# Designing a minibinder against a DUF1380 protein

The target is a DUF1380 domain-containing protein from Enterobacterales.

Target sequence: MYGTVSQLCNRLKAQFEGDQKITLIIWRKEDVMRVMGEEHVTGETATEIICDLATWDRDAQHEAGVGAETLRVLADNICYAAERHNRLVTLSACDVEILLQAAERLPEAGPEGEASAVREALMRIHLAINE

Starting minibinder: MSFFRRFRLSPEELEVLRRASPLVRSRNPDSMSRSELLELIEDIVFGIVGGLDAATADRLANLLYRNEVENGYRGRRRRR

Predicted structure:
Amino acid sequence: MYGTVSQLCNRLKAQFEGDQKITLIIWRKEDVMRVMGEEHVTGETATEIICDLATWDRDAQHEAGVGAETLRVLADNICYAAERHNRLVTLSACDVEILLQAAERLPEAGPEGEASAVREALMRIHLAINE
Amino acid sequence: MSFFRRFRLSPEELEVLRRASPLVRSRNPDSMSRSELLELIEDIVFGIVGGLDAATADRLANLLYRNEVENGYRGRRRRR
């Protein structure tokens, strides 16, 4: 479970009987930064770690536990995904033009947020080709 | 390919995921942080399941989030 204190309280009440005894292990971004060291993790990455931890398989969590090594693995996965997303790719202008023409023939699809992102990417491609 | 096949899910649970997945994707997950994506997924799944079955909704939201981040989610592009 991930959310505000109010959201989490509501979810606990919805999932458990009021007299059921449970224990909670709480992670805030500050706790992640303390365990890993503030020099090794940003606040943004610490928040992303909490999100991945909150959705982590419960059986694996019970088997391995959550310590500095687990947090490092989550951080590495997050940073690797970001690096892959932001990596530069070099293509011939000819191939880019073919793909651009195909992309522009597709009808506008999906919600406005997706359409806006596609338009921005197309604009960046057009600028790069015409420099 | 069905990420969900490796989990024991009821037909009702699979139907929730079938309804939720297109709604999540229509919001352009790659434009979101992981926190924003998880909150969106929770809102959508809880809306479909309803509050009376909160444990099921929470589990399905977690599975859908994991599917997104493990199978094609690229995250918000960072500028500078």
């Amino acid at each position: 479970m991930y959310g505000t204190v109010s959201q989490l309280c509501n979810r606990l009440k919805a999932q458990f009987e009021g007299d059921q005894k449970i224990t909670l292990i709480i992670w805030r971004k500050e706790d992640v930064m303390r365990v890993m060291g503030e020099e090794h993790v940003t606040g943004e990455t610490a928040t992303e770690i909490i999100c991945d931890l909150a959705t982590w398989d419960r059986d694996a969590q019970h088997e391995a536990g959550v310590g500095a090594e687990t947090l490092r693995v989550l951080a590495d996965n997050i940073c690797y995904a970001a690096e892959r997303h932001n990596r530069l790719v070099t293509l011939s202008a000819c191939d880019v033009e073919i793909l651009l023409q195909a992309a522009e023939r597709l009808p506008e699809a999906g919600p406005e947020g997706e359409a806006s992102a596609v338009r921005e990417a197309l604009m960046r491609i057009h600028l790069a080709i015409n420099e | 390919m069905s990420f969900f096949r490796r989990f024991r899910l009821s037909p009702e649970e699979l139907e929730v995921l079938r309804r939720a997945s297109p709604l999540v994707r229509s919001r352009n997950p790659d434009s979101m942080s992981r926190s924003e994506l998880l909150e969106l997924i929770e809102d959508i799944v809880f809306g479909i399941v309803g509050g009376l079955d909160a444990a099921t909704a929470d589990r399905l939201a977690n599975l859908l989030y994991r599917n997104e981040v493990e199978n094609g989610y690229r995250g918000r592009r960072r500028r500078r």

All structures and effects come from computer predictions, and none has been confirmed by experiment.

## The surface around target Asp52 and Thr55

Step 1 makes the replacements Ala55Gly and Tyr65Phe in the binder's helix 4. Ala55 rests against target Gln15, while Tyr65 lies on target Cys51 and Thr55 and hydrogen-bonds to Asp52. Predicted binding is essentially unchanged, so the starting design remains the incumbent, the best design so far. Glycine only grazes Gln15, and phenylalanine keeps the packing without the hydrogen bond, suggesting that the ring matters more than its hydroxyl.

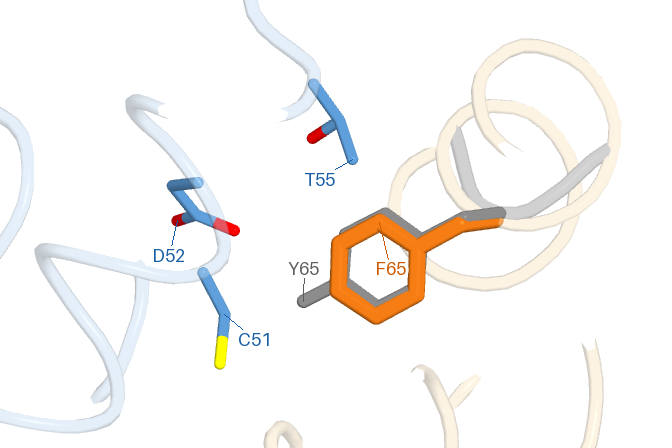
Tyr65Phe beside target Cys51, Asp52 and Thr55, with the old side chain gray, the new one orange and target residues blue. Each close-up shows one of several predicted models, with close polar atoms joined by dashes; a bond that most other predictions lack is treated as absent in the text.

Step 2 combines Arg34Ser and Glu42Ile in helix 3. Arg34 forms a salt bridge with target Asp52 and leans on Glu48 and Ile78; Glu42 pairs with target Arg11. The variant is expected to be a much weaker binder and is dropped. It has no reliable placement on the target, plausibly because neither new residue can pair with a charge.

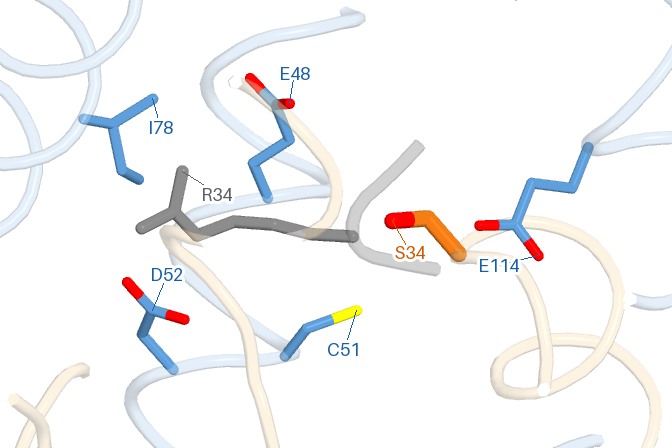
Arg34Ser overlaid on the incumbent's pose, near target Glu48, Asp52 and Ile78.

Step 3 tries Arg66Gln in helix 4, where the arginine lies against target Thr55. This is predicted to improve binding, and the variant becomes the incumbent. Glutamine keeps the packing and adds a hydrogen bond to Thr55, probably because its shorter, neutral side chain puts an amide within reach of the threonine.

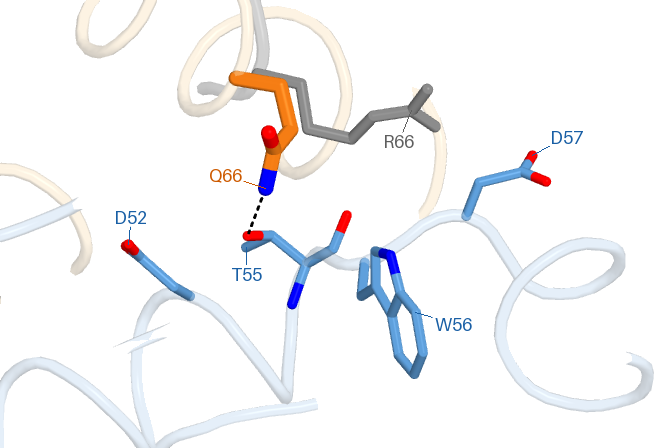
Arg66Gln with target Asp52, Thr55 and Trp56.

Step 4 pairs Asn62Ser in helix 4 with Arg77Pro in the tail loop. Asn62 touches target Thr55, and Arg77 has no stable partner. Binding is expected to stay about level, and neither is kept. Serine still meets Thr55, so a small residue seems sufficient. Proline brushes target Asn86 and the binder's Gly75 backbone hydrogen-bonds to His85, without evident benefit.

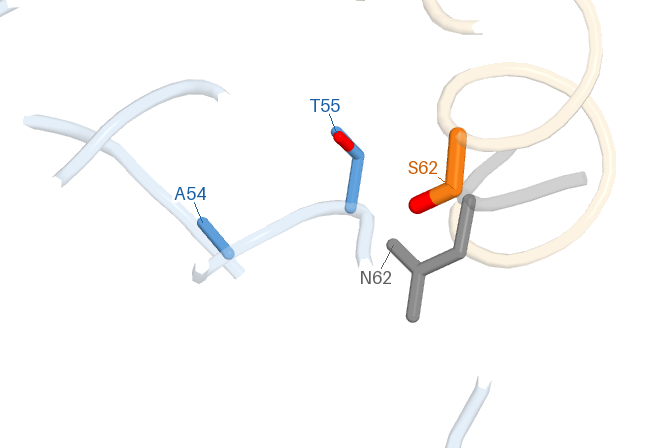
Asn62Ser beside target Ala54 and Thr55.

Step 5 tests Gln66His, replacing the amide that packs against and hydrogen-bonds to target Thr55. The replacement is predicted to impair binding, so glutamine stays. Histidine retains both interactions and even reaches the Thr55 backbone, leaving the decline unexplained by the contacts.

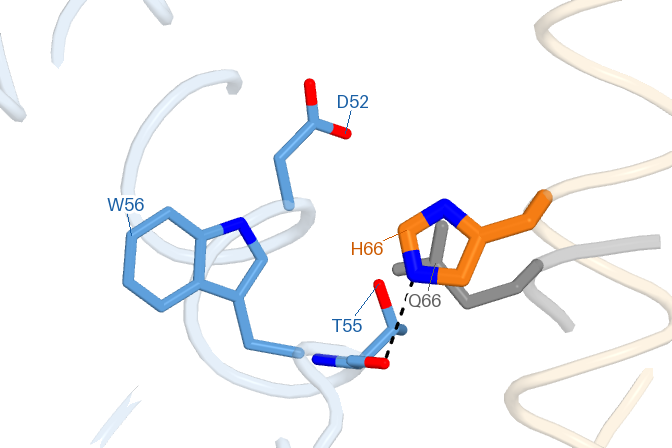
Gln66His with target Asp52, Thr55 and Trp56.

Step 6 brings together Arg34Gly, Tyr65Phe and Arg78Leu. Arg34 pairs with target Asp52, and Tyr65 covers Cys51, Asp52 and Thr55. In the tail, Arg78 forms a salt bridge with target Glu48 and a hydrogen bond with Thr45. A far weaker binder is expected, and the incumbent stands. No trustworthy binding mode emerges. Since Tyr65Phe was tolerated earlier, stripping arginines from this acidic patch is the likelier cause.

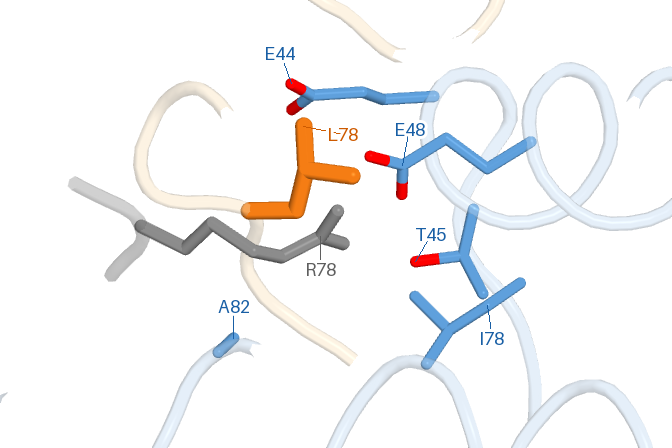
Arg78Leu overlaid on the incumbent's pose, near target Glu44, Thr45 and Glu48.

## Helix 3 and the end of helix 4

Step 7 introduces Glu42Gln and Phe46Trp in helix 3. Glu42 has a salt bridge to target Arg11, which Phe46 only skims. Together they are predicted to improve binding, and both enter the incumbent. Gln42 packs against Arg11 and hydrogen-bonds to it and to the backbone of target Tyr2. Trp46 covers Arg11 and Ala14, and the binder's Ala54 gains contact with Gln15. Unlike a carboxylate, an amide can donate as well as accept hydrogen bonds, which may help here, though the replacements are not separated.

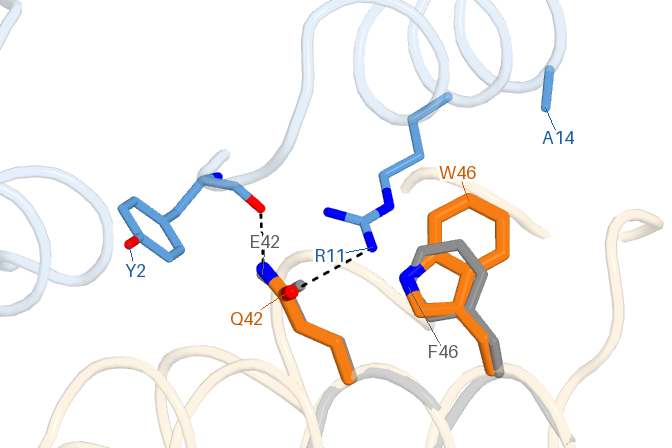
Glu42Gln and Phe46Trp by target Tyr2, Arg11 and Ala14, with the old binder overlaid on the new pose.

Step 8 makes Arg34Ile and Asn62Leu, replacing the partner of target Asp52, Glu48 and Ile78 and a neighbor of Thr55. Predicted binding is severely impaired, and the variant is discarded. Its position on the target is uncertain. Isoleucine cannot complement the acidic residues, but the leucine may share the blame.

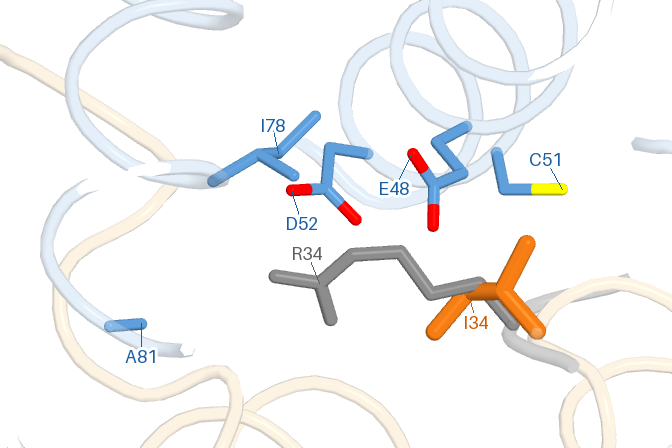
Arg34Ile overlaid on the incumbent's pose, near target Glu48, Asp52 and Ile78.

Step 9 tries Asn71Gln at the end of helix 4, where asparagine makes no lasting target contact. The variant is expected to bind about as well and is not adopted. The pose shifts, but glutamine also finds no partner, so the extra length seems immaterial.

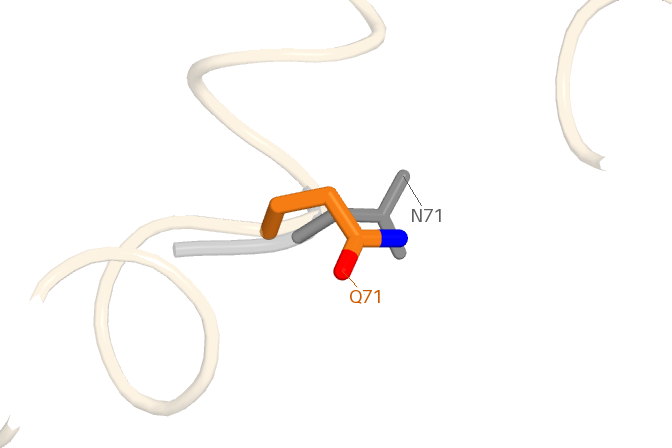
Asn71Gln, with the old binder overlaid on the new pose and no target residue close enough to draw.

Step 10 combines Leu38Gln in helix 3 with Glu70Gln in helix 4. Leu38 nestles among target Tyr2, Cys51 and Thr55; Glu70 has no regular partner. The result is expected to be a weaker binder and is set aside. Gln38 hydrogen-bonds to the Cys51 backbone but leaves Thr55, and the binder's Gln42 loses its hydrogen bonds. Gln70 stays out of contact, so a polar group in leucine's largely nonpolar site is the more likely problem.

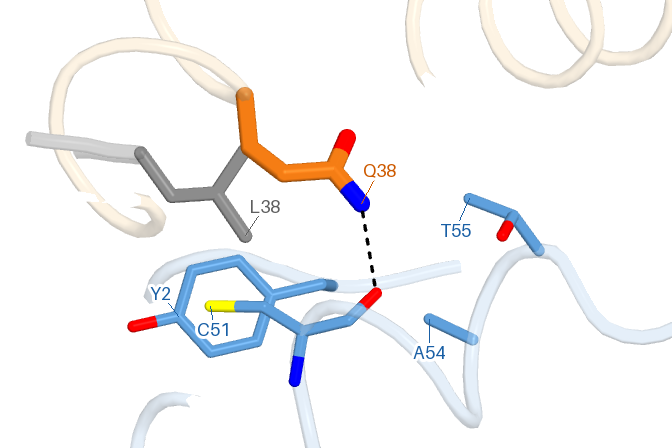
Leu38Gln among target Tyr2, Cys51, Ala54 and Thr55.

## Helix 4 and the tail

Step 11 joins Asn62Leu to Arg74Leu. Asn62 touches target Thr55, and Arg74, in the tail, rests on target His85. This pair is predicted to impair binding greatly and is not kept. Leu62 reaches target Ala54 as well as Thr55, but Leu74 leaves His85 and the binder shifts. Its Leu38 comes off Thr55, and Gln66 loses a hydrogen bond there. Crowding at position 62 would fit both this step and step 8, although the lost tail contact may contribute.

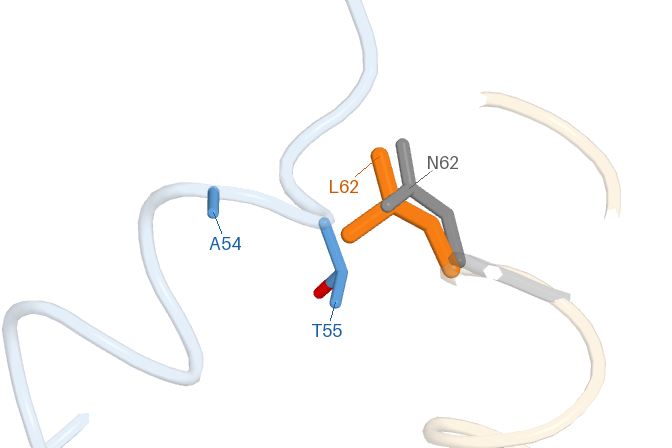
Asn62Leu beside target Ala54 and Thr55, with the old binder overlaid on the new pose.

Step 12 tests Gln66Ile and Glu70Leu. Gln66 hydrogen-bonds to target Thr55, including its backbone, while Glu70 is unengaged. The variant is expected to be a much weaker binder, so the incumbent holds. Ile66 touches Thr55 without hydrogen bonding, and Leu70 finds no partner. The pose moves, pulling the binder's Tyr65 off Cys51 and Arg34 off Ile78. Losing the amide may have loosened the helix's register.

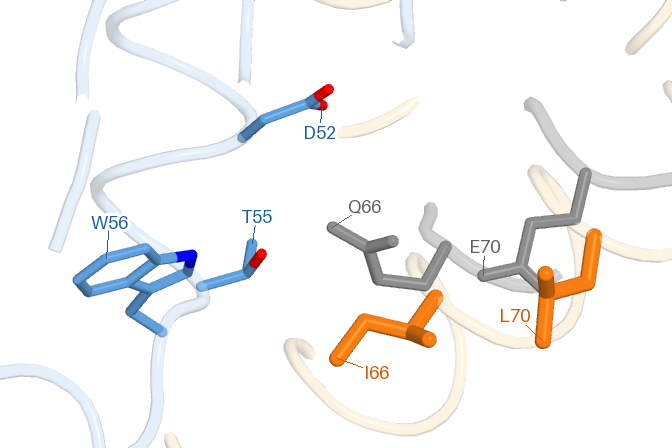
Gln66Ile and Glu70Leu near target Asp52, Thr55 and Trp56.

Step 13 makes Val69Phe in helix 4 and Gly72Leu in the loop just beyond it. Neither original residue consistently touches the target. A large loss of binding is predicted, and both are dropped. The complex cannot be modelled with confidence, so contacts offer no explanation. The added bulk may disturb the binder's own shape, especially where glycine lets the chain turn.

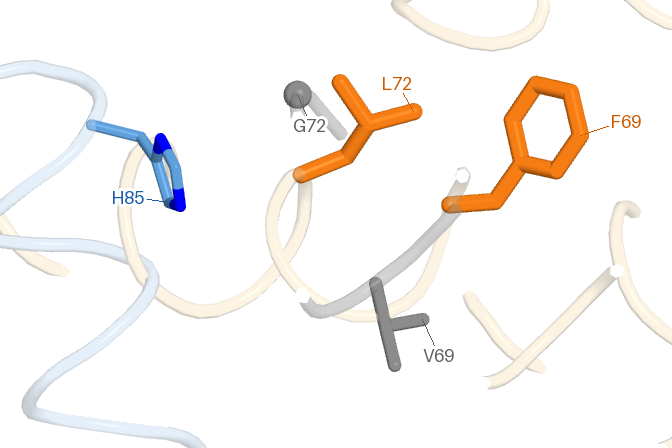
Val69Phe and Gly72Leu overlaid on the incumbent's pose, near target His85.

Step 14 pairs Glu39Ala in helix 3 with Gln66Met. Glu39 grazes target Tyr2 and Gln7, and Gln66 hydrogen-bonds to Thr55. These replacements are predicted to impair binding and are not carried forward. Alanine loses touch with the target, and methionine hardly reaches Thr55. Methionine is similar to glutamine in length but lacks its amide, which again points to the value of that group.

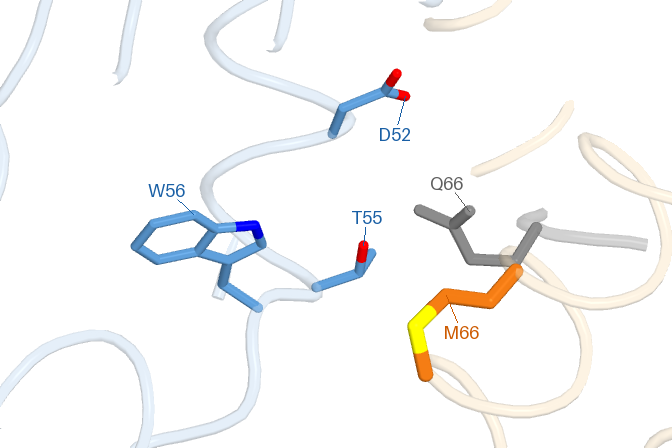
Gln66Met with target Asp52, Thr55 and Trp56.

## The target's N-terminal region

Step 15 tries Met1Leu and Trp46Phe. The binder's Met1 has no steady partner, while Trp46 lies over target Arg11 and Ala14. Little change in binding is expected, and the incumbent keeps both its residues. Leu1 remains unengaged, and Phe46 holds Arg11 but not Ala14. Either ring seems adequate, suggesting that Gln42 supplied much of the gain in step 7.

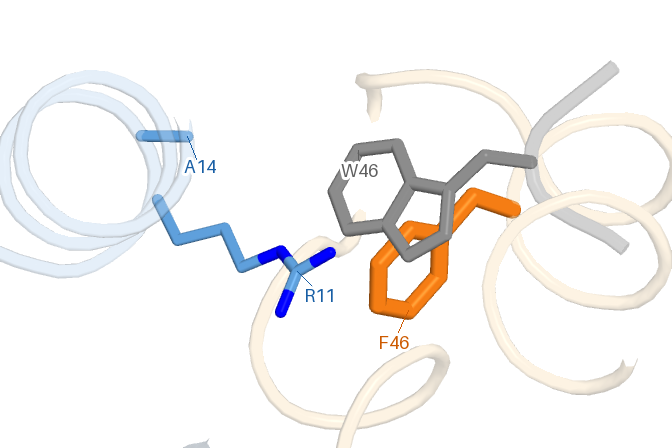
Trp46Phe beside target Arg11 and Ala14.

Step 16 combines Pro22Lys in helix 2 with Leu38Tyr and Glu39Gln. Pro22 makes no sustained contact, Leu38 sits among target Tyr2, Cys51 and Thr55, and Glu39 skims Tyr2 and Gln7. A weaker binder is expected, so none is retained. Lys22 has no partner, and Tyr38 trades Cys51 for target Ala54. Tyr38 and Gln39 both hydrogen-bond to the Tyr2 backbone, and Gln39 also bonds to Gln7 and Arg11. Meanwhile the binder's Gln42 loses its hydrogen bonds and Trp46 leaves Arg11, so the new interactions seem to displace existing ones.

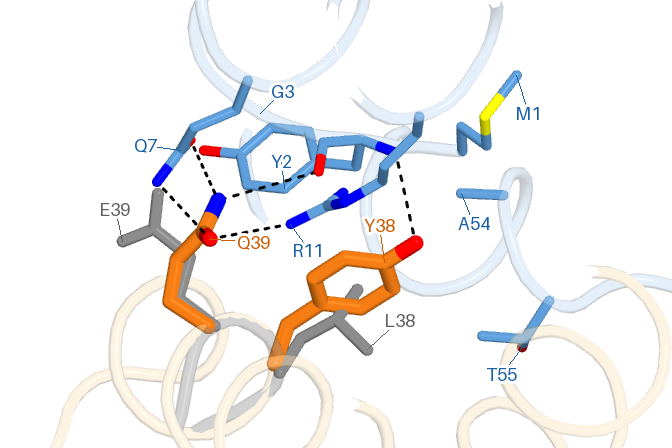
Leu38Tyr and Glu39Gln near target Tyr2, Gln7, Arg11 and Thr55, with the old binder overlaid on the new pose.

Step 17 makes Phe7Tyr and Ser35Leu. Phe7 is a loop residue without a stable target contact; Ser35, in helix 3, packs against and hydrogen-bonds to target Tyr2. The pair is predicted to impair binding sharply and is dropped. Tyr7 stays unengaged, while Leu35 touches Tyr2 and Cys51 without the hydrogen bond. Farther away, the binder's Trp46 leaves Ala14 and its Ala54 leaves Gln15, as though the larger residue props the interface apart.

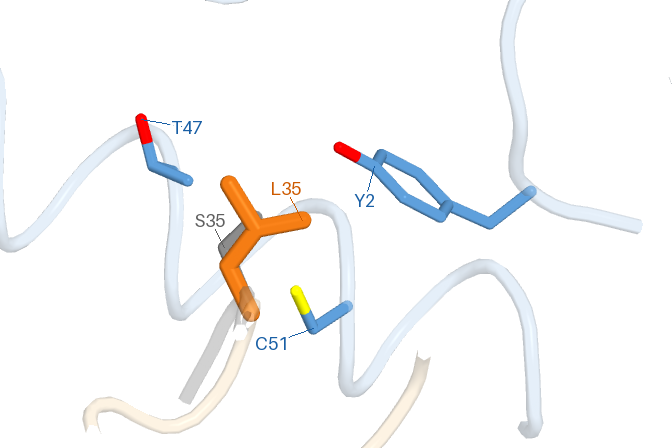
Ser35Leu with target Tyr2, Thr47 and Cys51.

Step 18 introduces Gly51Tyr, Asn62Ser and Arg76Pro. Gly51, in the loop between helices 3 and 4, just brushes target Ala14. Asn62 touches Thr55, and Arg76 in the tail has no regular partner. The variant is expected to be a stronger binder and becomes the incumbent. Tyr51 lies across target Asn10 and Ala14, Ser62 stays on Thr55, and Pro76 is unengaged. The binder's Gln42 gives up its hydrogen bond to Arg11, and Trp46 leaves Ala14. The ring's added surface is the likeliest source of the gain, though no variant isolates it.

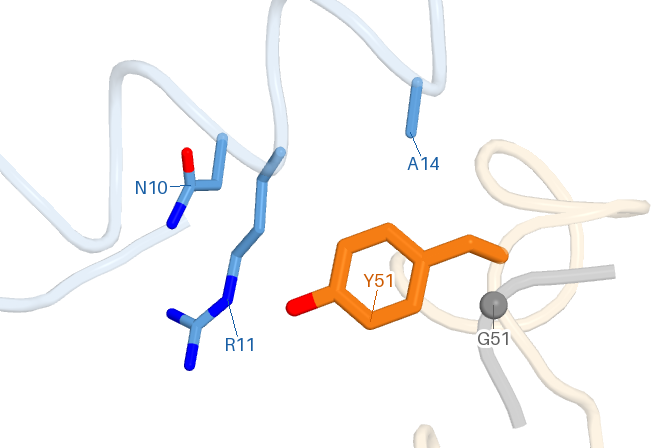
Gly51Tyr beside target Asn10, Arg11 and Ala14.

## The whole interface

The best design carries Glu42Gln, Phe46Trp, Gly51Tyr, Asn62Ser, Arg66Gln and Arg76Pro. Its interface is modelled with confidence, and it is expected to be a much stronger binder than the starting design.

Final sequence: MSFFRRFRLSPEELEVLRRASPLVRSRNPDSMSRSELLELIQDIVWGIVGYLDAATADRLASLLYQNEVENGYRGPRRRR

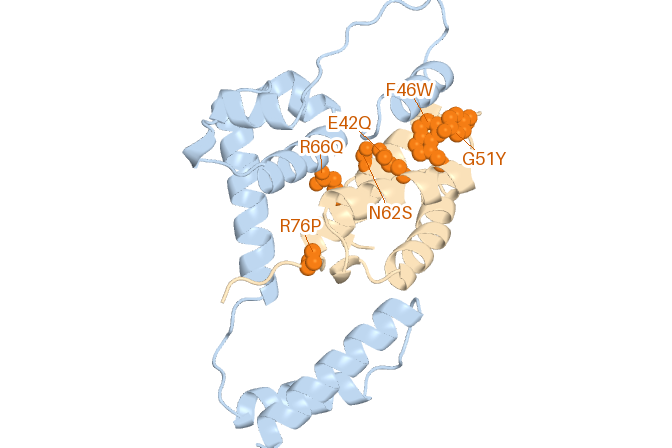
The final complex, with the target pale blue, the binder pale orange and side chains that differ from the start as orange spheres.

Along helix 3, the predictions favor arginine at binder position 34 against target Asp52 and Glu48, a small hydrogen-bonding residue at 35 by Tyr2, and leucine at 38 among Tyr2, Cys51 and Thr55. Toward target Arg11 and Ala14, they favor glutamine at 42 and aromatic rings at 46 and probably 51.

Around target Thr55, they favor a small polar residue at binder position 62, an aromatic ring at 65 and, most clearly, glutamine at 66. The final model also pairs binder Asp58 with target Arg58 and rests binder Arg74 on His85.

The predictions argue against removing Arg34, placing leucine at 35 or 62, putting polar side chains at 38, replacing Gln66, or adding bulk at 69 and 72. Most of these warnings come from combined replacements, so each position's share remains uncertain.